Target, a bacterial DUF5610 domain-containing protein: MPSDLPGDHRDDTLSVRIANQIIDVANARLQDGAHPEEVVQGLRHAAANFSAFVESHRQGKDADPGQVIEEFARLLEYYLGRHNPDAPAEGLEKLIEQAKSEL

Starting design, a 78-residue minibinder: SPNLEDLSDEELEELIEIIQNYIDAAQSELFDTVEERLDGGGDDEELREEIKAIVSIIKALAAREDEAFDILEERKKS

The predicted pose of the binder on its target:
Amino acid sequence: MPSDLPGDHRDDTLSVRIANQIIDVANARLQDGAHPEEVVQGLRHAAANFSAFVESHRQGKDADPGQVIEEFARLLEYYLGRHNPDAPAEGLEKLIEQAKSEL
Amino acid sequence: SPNLEDLSDEELEELIEIIQNYIDAAQSELFDTVEERLDGGGDDEELREEIKAIVSIIKALAAREDEAFDILEERKKS
């Protein structure tokens, strides 16, 4: 089974793929020398701004910004748990070399 | 390296999880290396090259994950 993200428990493949693409940009800023705290703040701006656009364009009169905040909190809690350091490091270099040979 | 098209859905899902775990480990190494460069004033060429390499590895892993996702998406249309 693919990793289930918090929320609706259905196939959430597209949102993960989008998140990976956004993280590529964040990592490029780290490579450019940006401080991690500046990059995290940029991500917060982007998420809040885009969420606000989505809420504004629904125009259903029943905007629910509290649900947006709760969903972010659930995602953060999920990722804090996921970043457990129990993955073995010894296989990382070999798997990366195998992945590079496919490119 | 095996052709991803030959893997079952279950094997592809397992591969995606493994790739995600390696991306997490590489991301952690990236943060550690970025912090080391910042502690040294940001002008260490070897650390800059290491950071570039780690970023490239993360991108390659994400691309492999996307290939697996693409195959699973195609199979859902049957």

The site on the target is mostly helical. One stretch carries T13, R17, N20, N27 and L30, and another runs from G91 to K100, with P36, R82 and several loop residues completing the surface. The binder meets it with two helices. All structures and binding effects here are computed, not measured. Each step makes one edit to the best design so far and is compared with that design, and an edit carries forward only when it is said to be kept.

Q: What does Y22I do in the binder's first helix?

A: Y22I is predicted to impair binding. The tyrosine lies against target G91, L92 and L95. With isoleucine, the complex cannot be modelled reliably, so the new contacts and the cause are uncertain.

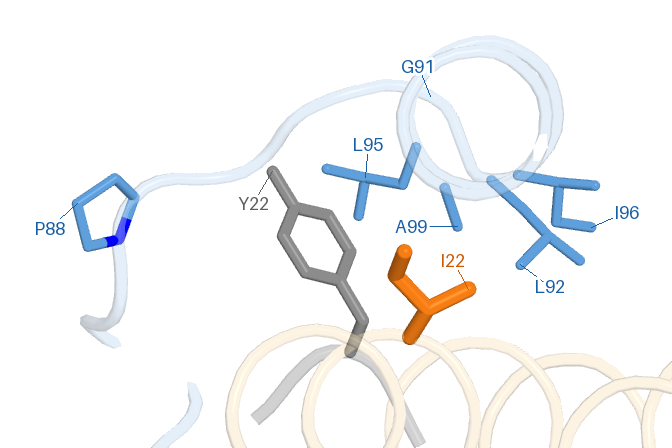
Y22I near target G91, L92 and L95, with the old side chain gray, the new one orange and target residues blue. Dashes in these pictures mark polar contacts in a single prediction; the description keeps to bonds found in a majority of the models.

Q: What about Y22Q at the same position?

A: With Y22Q, predicted binding is essentially unchanged. Glutamine only grazes target E90, L92 and L95, so the ring and its closer packing appear dispensable.

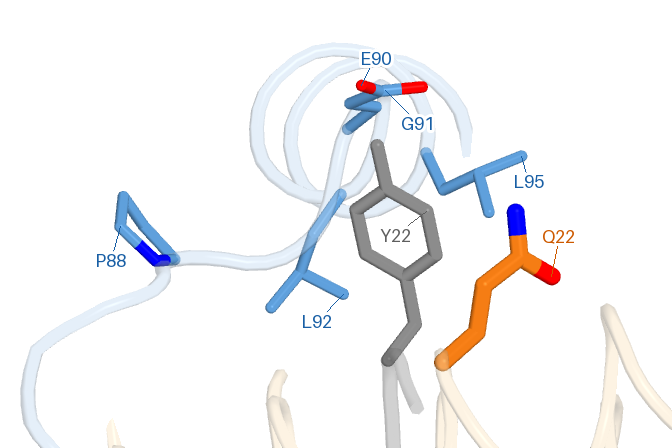
Y22Q with target E90, L92 and L95.

Q: How does K52E, a charge reversal in the second helix, fare?

A: K52E leaves predicted affinity about level. The lysine brushes target Q31, whereas glutamate rests against target L103. Neither forms a salt bridge, which may be why the charge matters little.

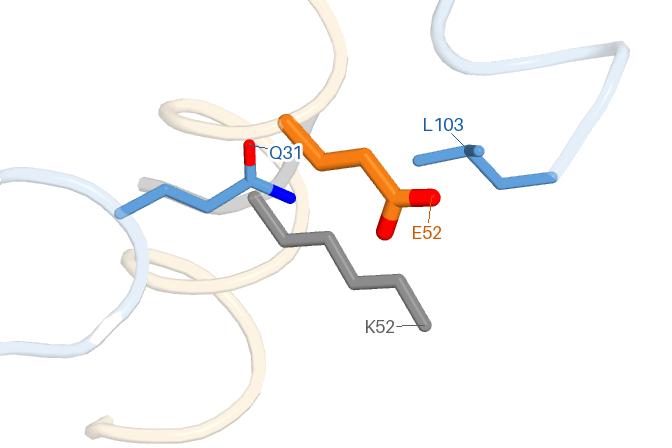
K52E with target Q31 and L103.

Q: What follows from E29K, a charge reversal in the first helix?

A: E29K is predicted to boost binding. The glutamate hardly reaches target L92, but lysine forms a salt bridge with target E93 and lays its chain against target I96. Pairing opposite charges plausibly outweighs the losses elsewhere: binder E17 and N21 give up their polar links to target R82, and binder R37 loses its hydrogen bond to the backbone of target Q31. The edit is kept.

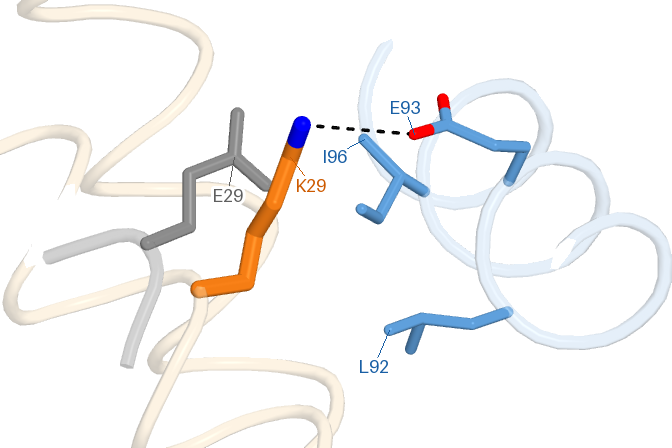
E29K with target L92, E93 and I96.

Q: What happens with F69L, late in the second helix?

A: F69L makes no real difference to predicted binding. Phenylalanine covers target T13, V16 and R17, and leucine still meets T13 and R17. A smaller hydrophobic side chain seems sufficient.

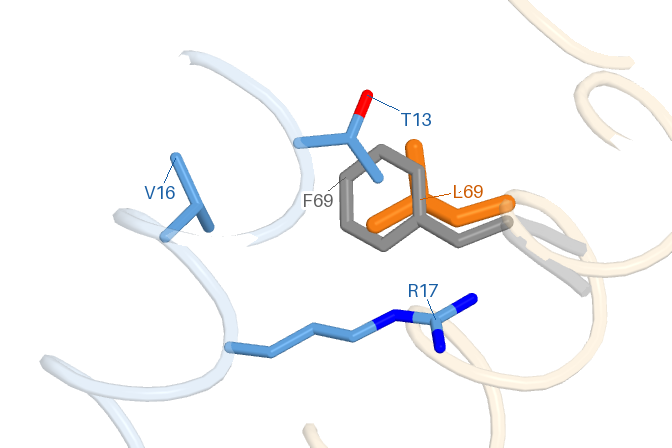
F69L with target T13, V16 and R17.

Q: How does L30I, a swap between isomers, turn out?

A: Predicted binding is weaker with L30I. The binder's leucine nestles against target N27 and L30, while the isoleucine variant yields no trustworthy arrangement of the complex. Branching next to the backbone may fit poorly, but there are no dependable contacts to confirm it.

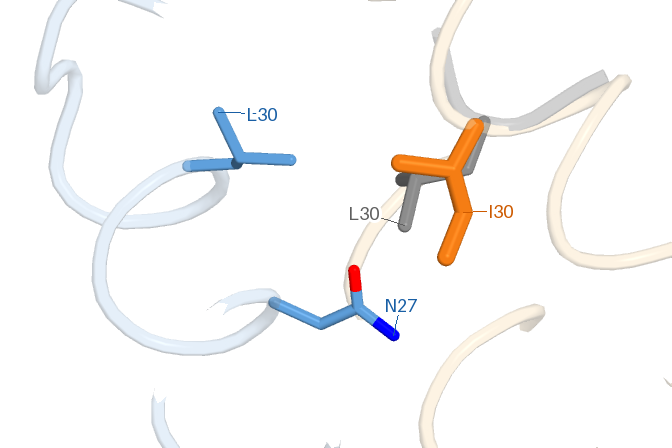
L30I with target N27 and L30.

Q: What does adding a hydroxyl through F69Y do?

A: F69Y holds predicted affinity roughly steady. Like leucine, tyrosine retains target T13 and R17 without V16, and elsewhere binder A26 settles against target L92. Position 69 appears to accept several bulky side chains.

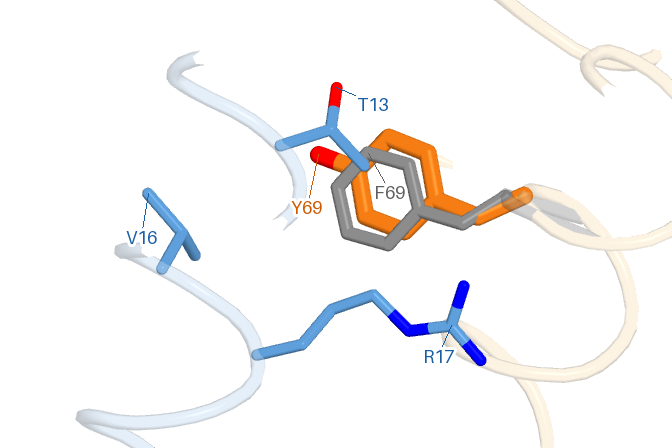
F69Y with target T13, V16 and R17.

Q: What comes of E73V, farther along the second helix?

A: Predicted binding is much the same after E73V. The glutamate's salt bridge with target R17 disappears, and valine only skims target T13. Binder D66 now leans on R17, and it and binder D70 have offered that arginine acidic partners from the start, so E73 may be redundant.

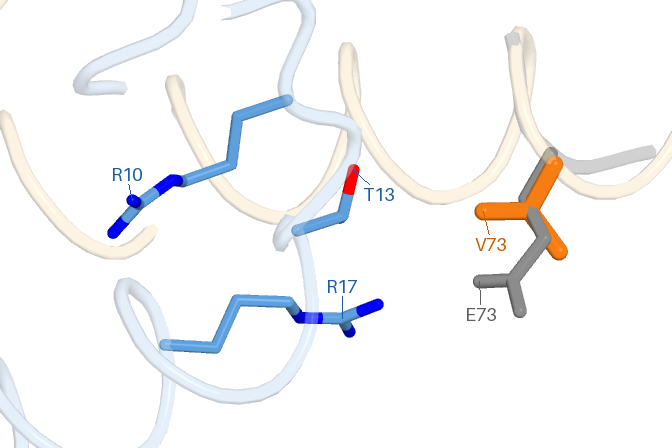
E73V with target R10, T13 and R17.

Q: What is the effect of S78G at the binder's C-terminus?

A: S78G has no clear effect on predicted binding. Neither serine nor glycine makes lasting contact with the target from this loop position.

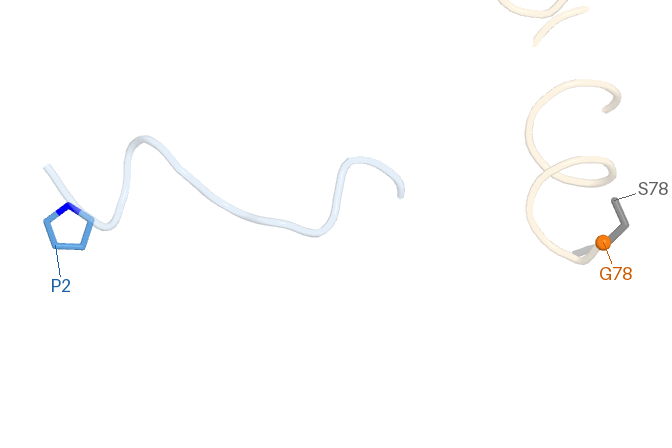
S78G with target P2.

Q: Back in the first helix, how does Y22V fare?

A: Y22V is predicted to diminish binding. In the best design so far, the tyrosine sits against target P88, G91 and L95, whereas valine makes only glancing contact with L95. Binder E17 and N21 regain their links to target R82, to no net benefit. Since glutamine is tolerated, lost packing is an incomplete explanation. Valine and isoleucine both branch next to the backbone, which may suit this helical position poorly.

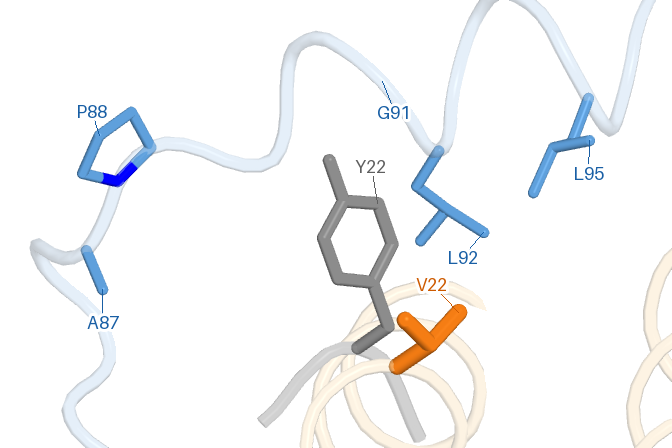
Y22V with target P88, G91, L92 and L95.

Q: What does I57V do in the second helix?

A: Predicted affinity rises with I57V. Isoleucine contacts target L95, I96 and A99, and valine keeps L95 and I96, while binder D66 comes to rest against target R17. The smaller side chain may let the helix seat more comfortably, though the contacts alone do not explain the gain. The edit is kept alongside E29K.

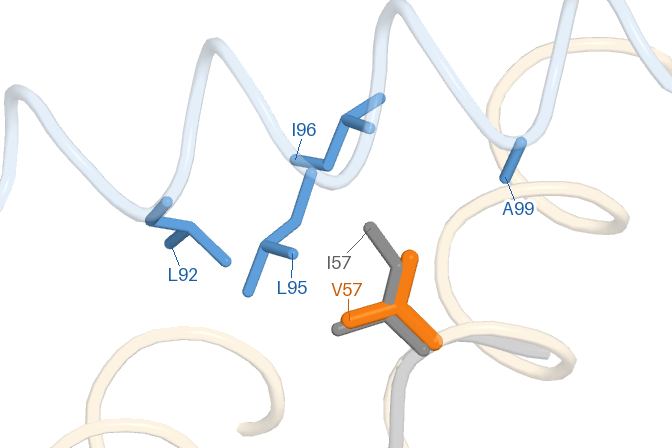
I57V with target L95, I96 and A99.

Q: What about E10K, early in the first helix?

A: E10K leaves predicted binding effectively unchanged. Neither side chain engages the target consistently, so the reversed charge has no evident partner.

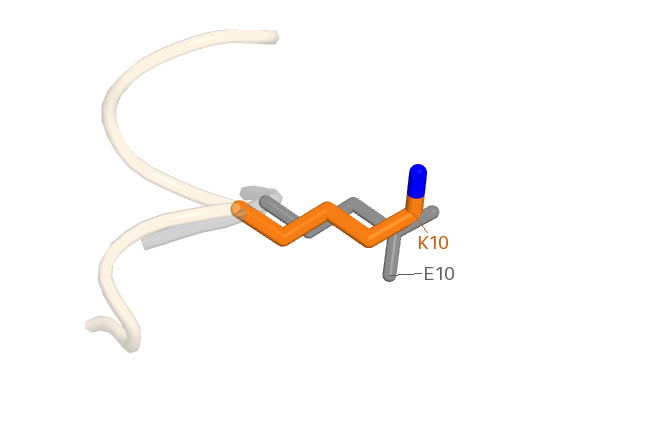
E10K, with no target residue close enough to be drawn.

Q: How does A26L play out in the first helix?

A: Predicted binding is reduced by A26L. Alanine just brushes target L92, whereas leucine presses against target L92 and I96, and binder A25 also meets L92. However, binder V57 loses its contact with I96. The added bulk may displace a neighbor from a patch that is already well filled.

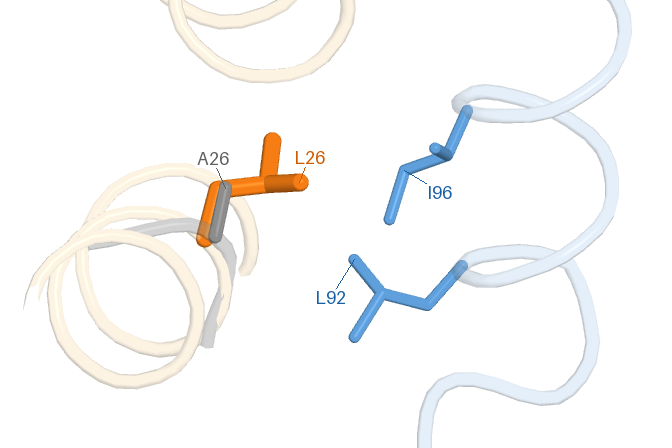
A26L with target L92 and I96.

Q: What results from placing a ring in the first helix with L30F?

A: Predicted affinity falls sharply with L30F. Phenylalanine touches the same target residues as leucine, N27 and L30, so the contacts do not account for the drop. Together with the isoleucine result, this suggests a spot that is particular about shape.

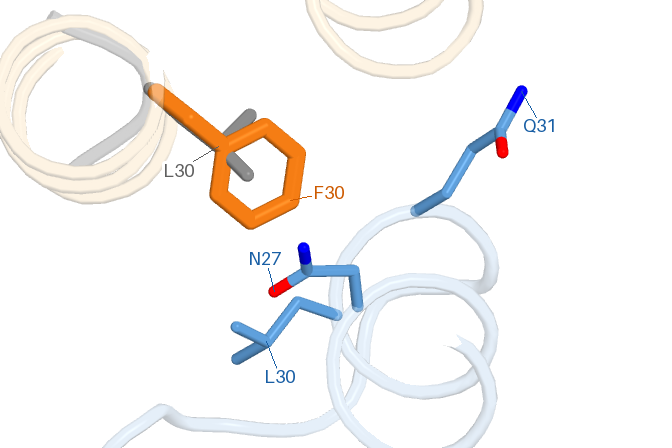
L30F with target N27, L30 and Q31.

Q: What does V55S do in the second helix?

A: V55S is predicted to impair binding. Valine and serine both lie at the fringe of target N27 and Q31, but with serine, binder L30 loses its contact with target L30. Valine may therefore help indirectly, by bracing the binder's own packing.

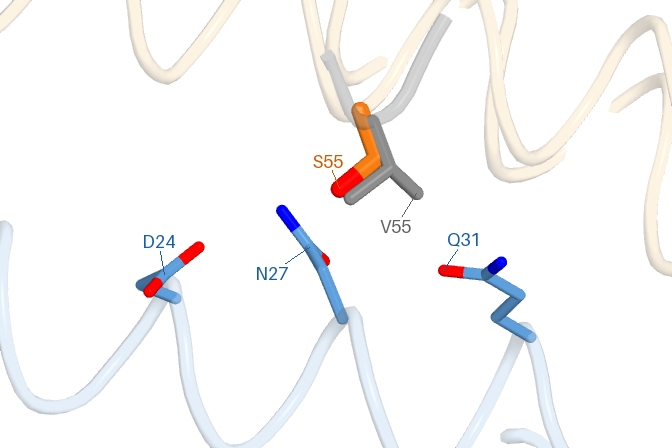
V55S with target N27 and Q31.

Q: How does Q27D fare in the first helix?

A: Predicted binding is far weaker with Q27D. Glutamine hydrogen-bonds to target N27, which the shorter aspartate scarcely reaches. Binder V55 closes in on N27 without making up the loss. The likely costs are the missing bond and an unpaired charge, along with aspartate's low helix propensity.

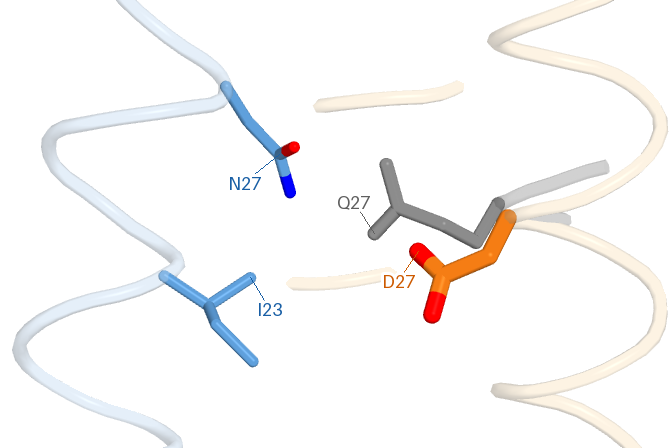
Q27D with target I23 and N27.

Q: What happens with A62H in the second helix?

A: A62H is predicted to improve binding. Alanine only grazes target N20, whereas histidine fits against target N20 and I23 and hydrogen-bonds to target D24. Binder K59 loses its contact with that aspartate. A ring that both fills space and offers a polar nitrogen seems well suited to this mixed surface. The edit is kept.

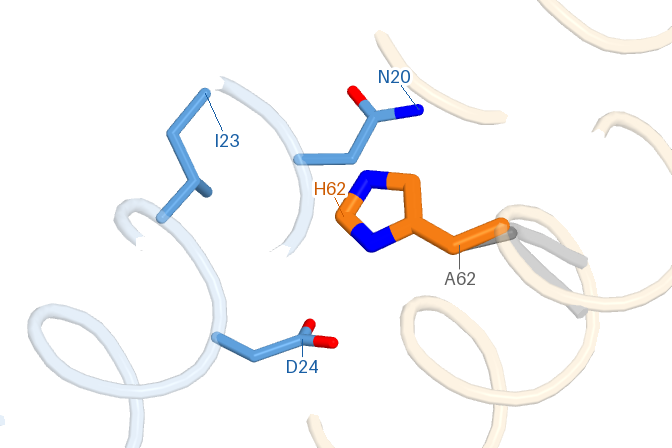
A62H with target N20, I23 and D24.

The best design overall is E29K+I57V+A62H, with a confidently modelled interface and much stronger predicted binding than the start.

Final design: SPNLEDLSDEELEELIEIIQNYIDAAQSKLFDTVEERLDGGGDDEELREEIKAIVSVIKALHAREDEAFDILEERKKS

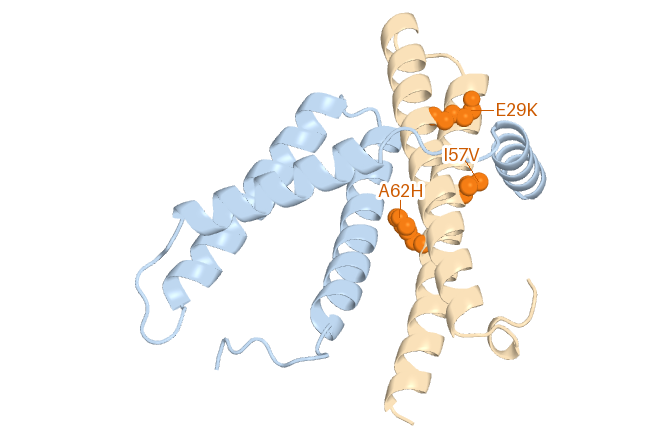
The final complex, with the target pale blue, the binder pale orange and the side chains that differ from the start as orange spheres.

The predictions favor a binder that meets the target's N27 and L30 precisely. Binder Q27 supplies a neutral hydrogen-bonding group with enough reach, and binder L30 supplies the shape, apparently supported by V55. Aspartate at 27 and phenylalanine at 30 bring the largest predicted losses, and isoleucine at 30 and serine at 55 are also disfavored.

Along the target's L92, L95 and I96, the predictions favor modest bulk, with valine at binder position 57 and alanine rather than leucine at 26. Position 22 accepts tyrosine or glutamine, while valine and, less certainly, isoleucine are best avoided. The predictions also reward polar partners that add packing, namely lysine at 29 for target E93 and histidine at 62 for target D24.

In the final model, binder D66 and D70 pair with target R17, and binder D24 with target R82, though no step tests these positions. Binder position 69 accommodates phenylalanine, leucine or tyrosine, and the edits tried at 10, 52, 73 and 78 make little predicted difference.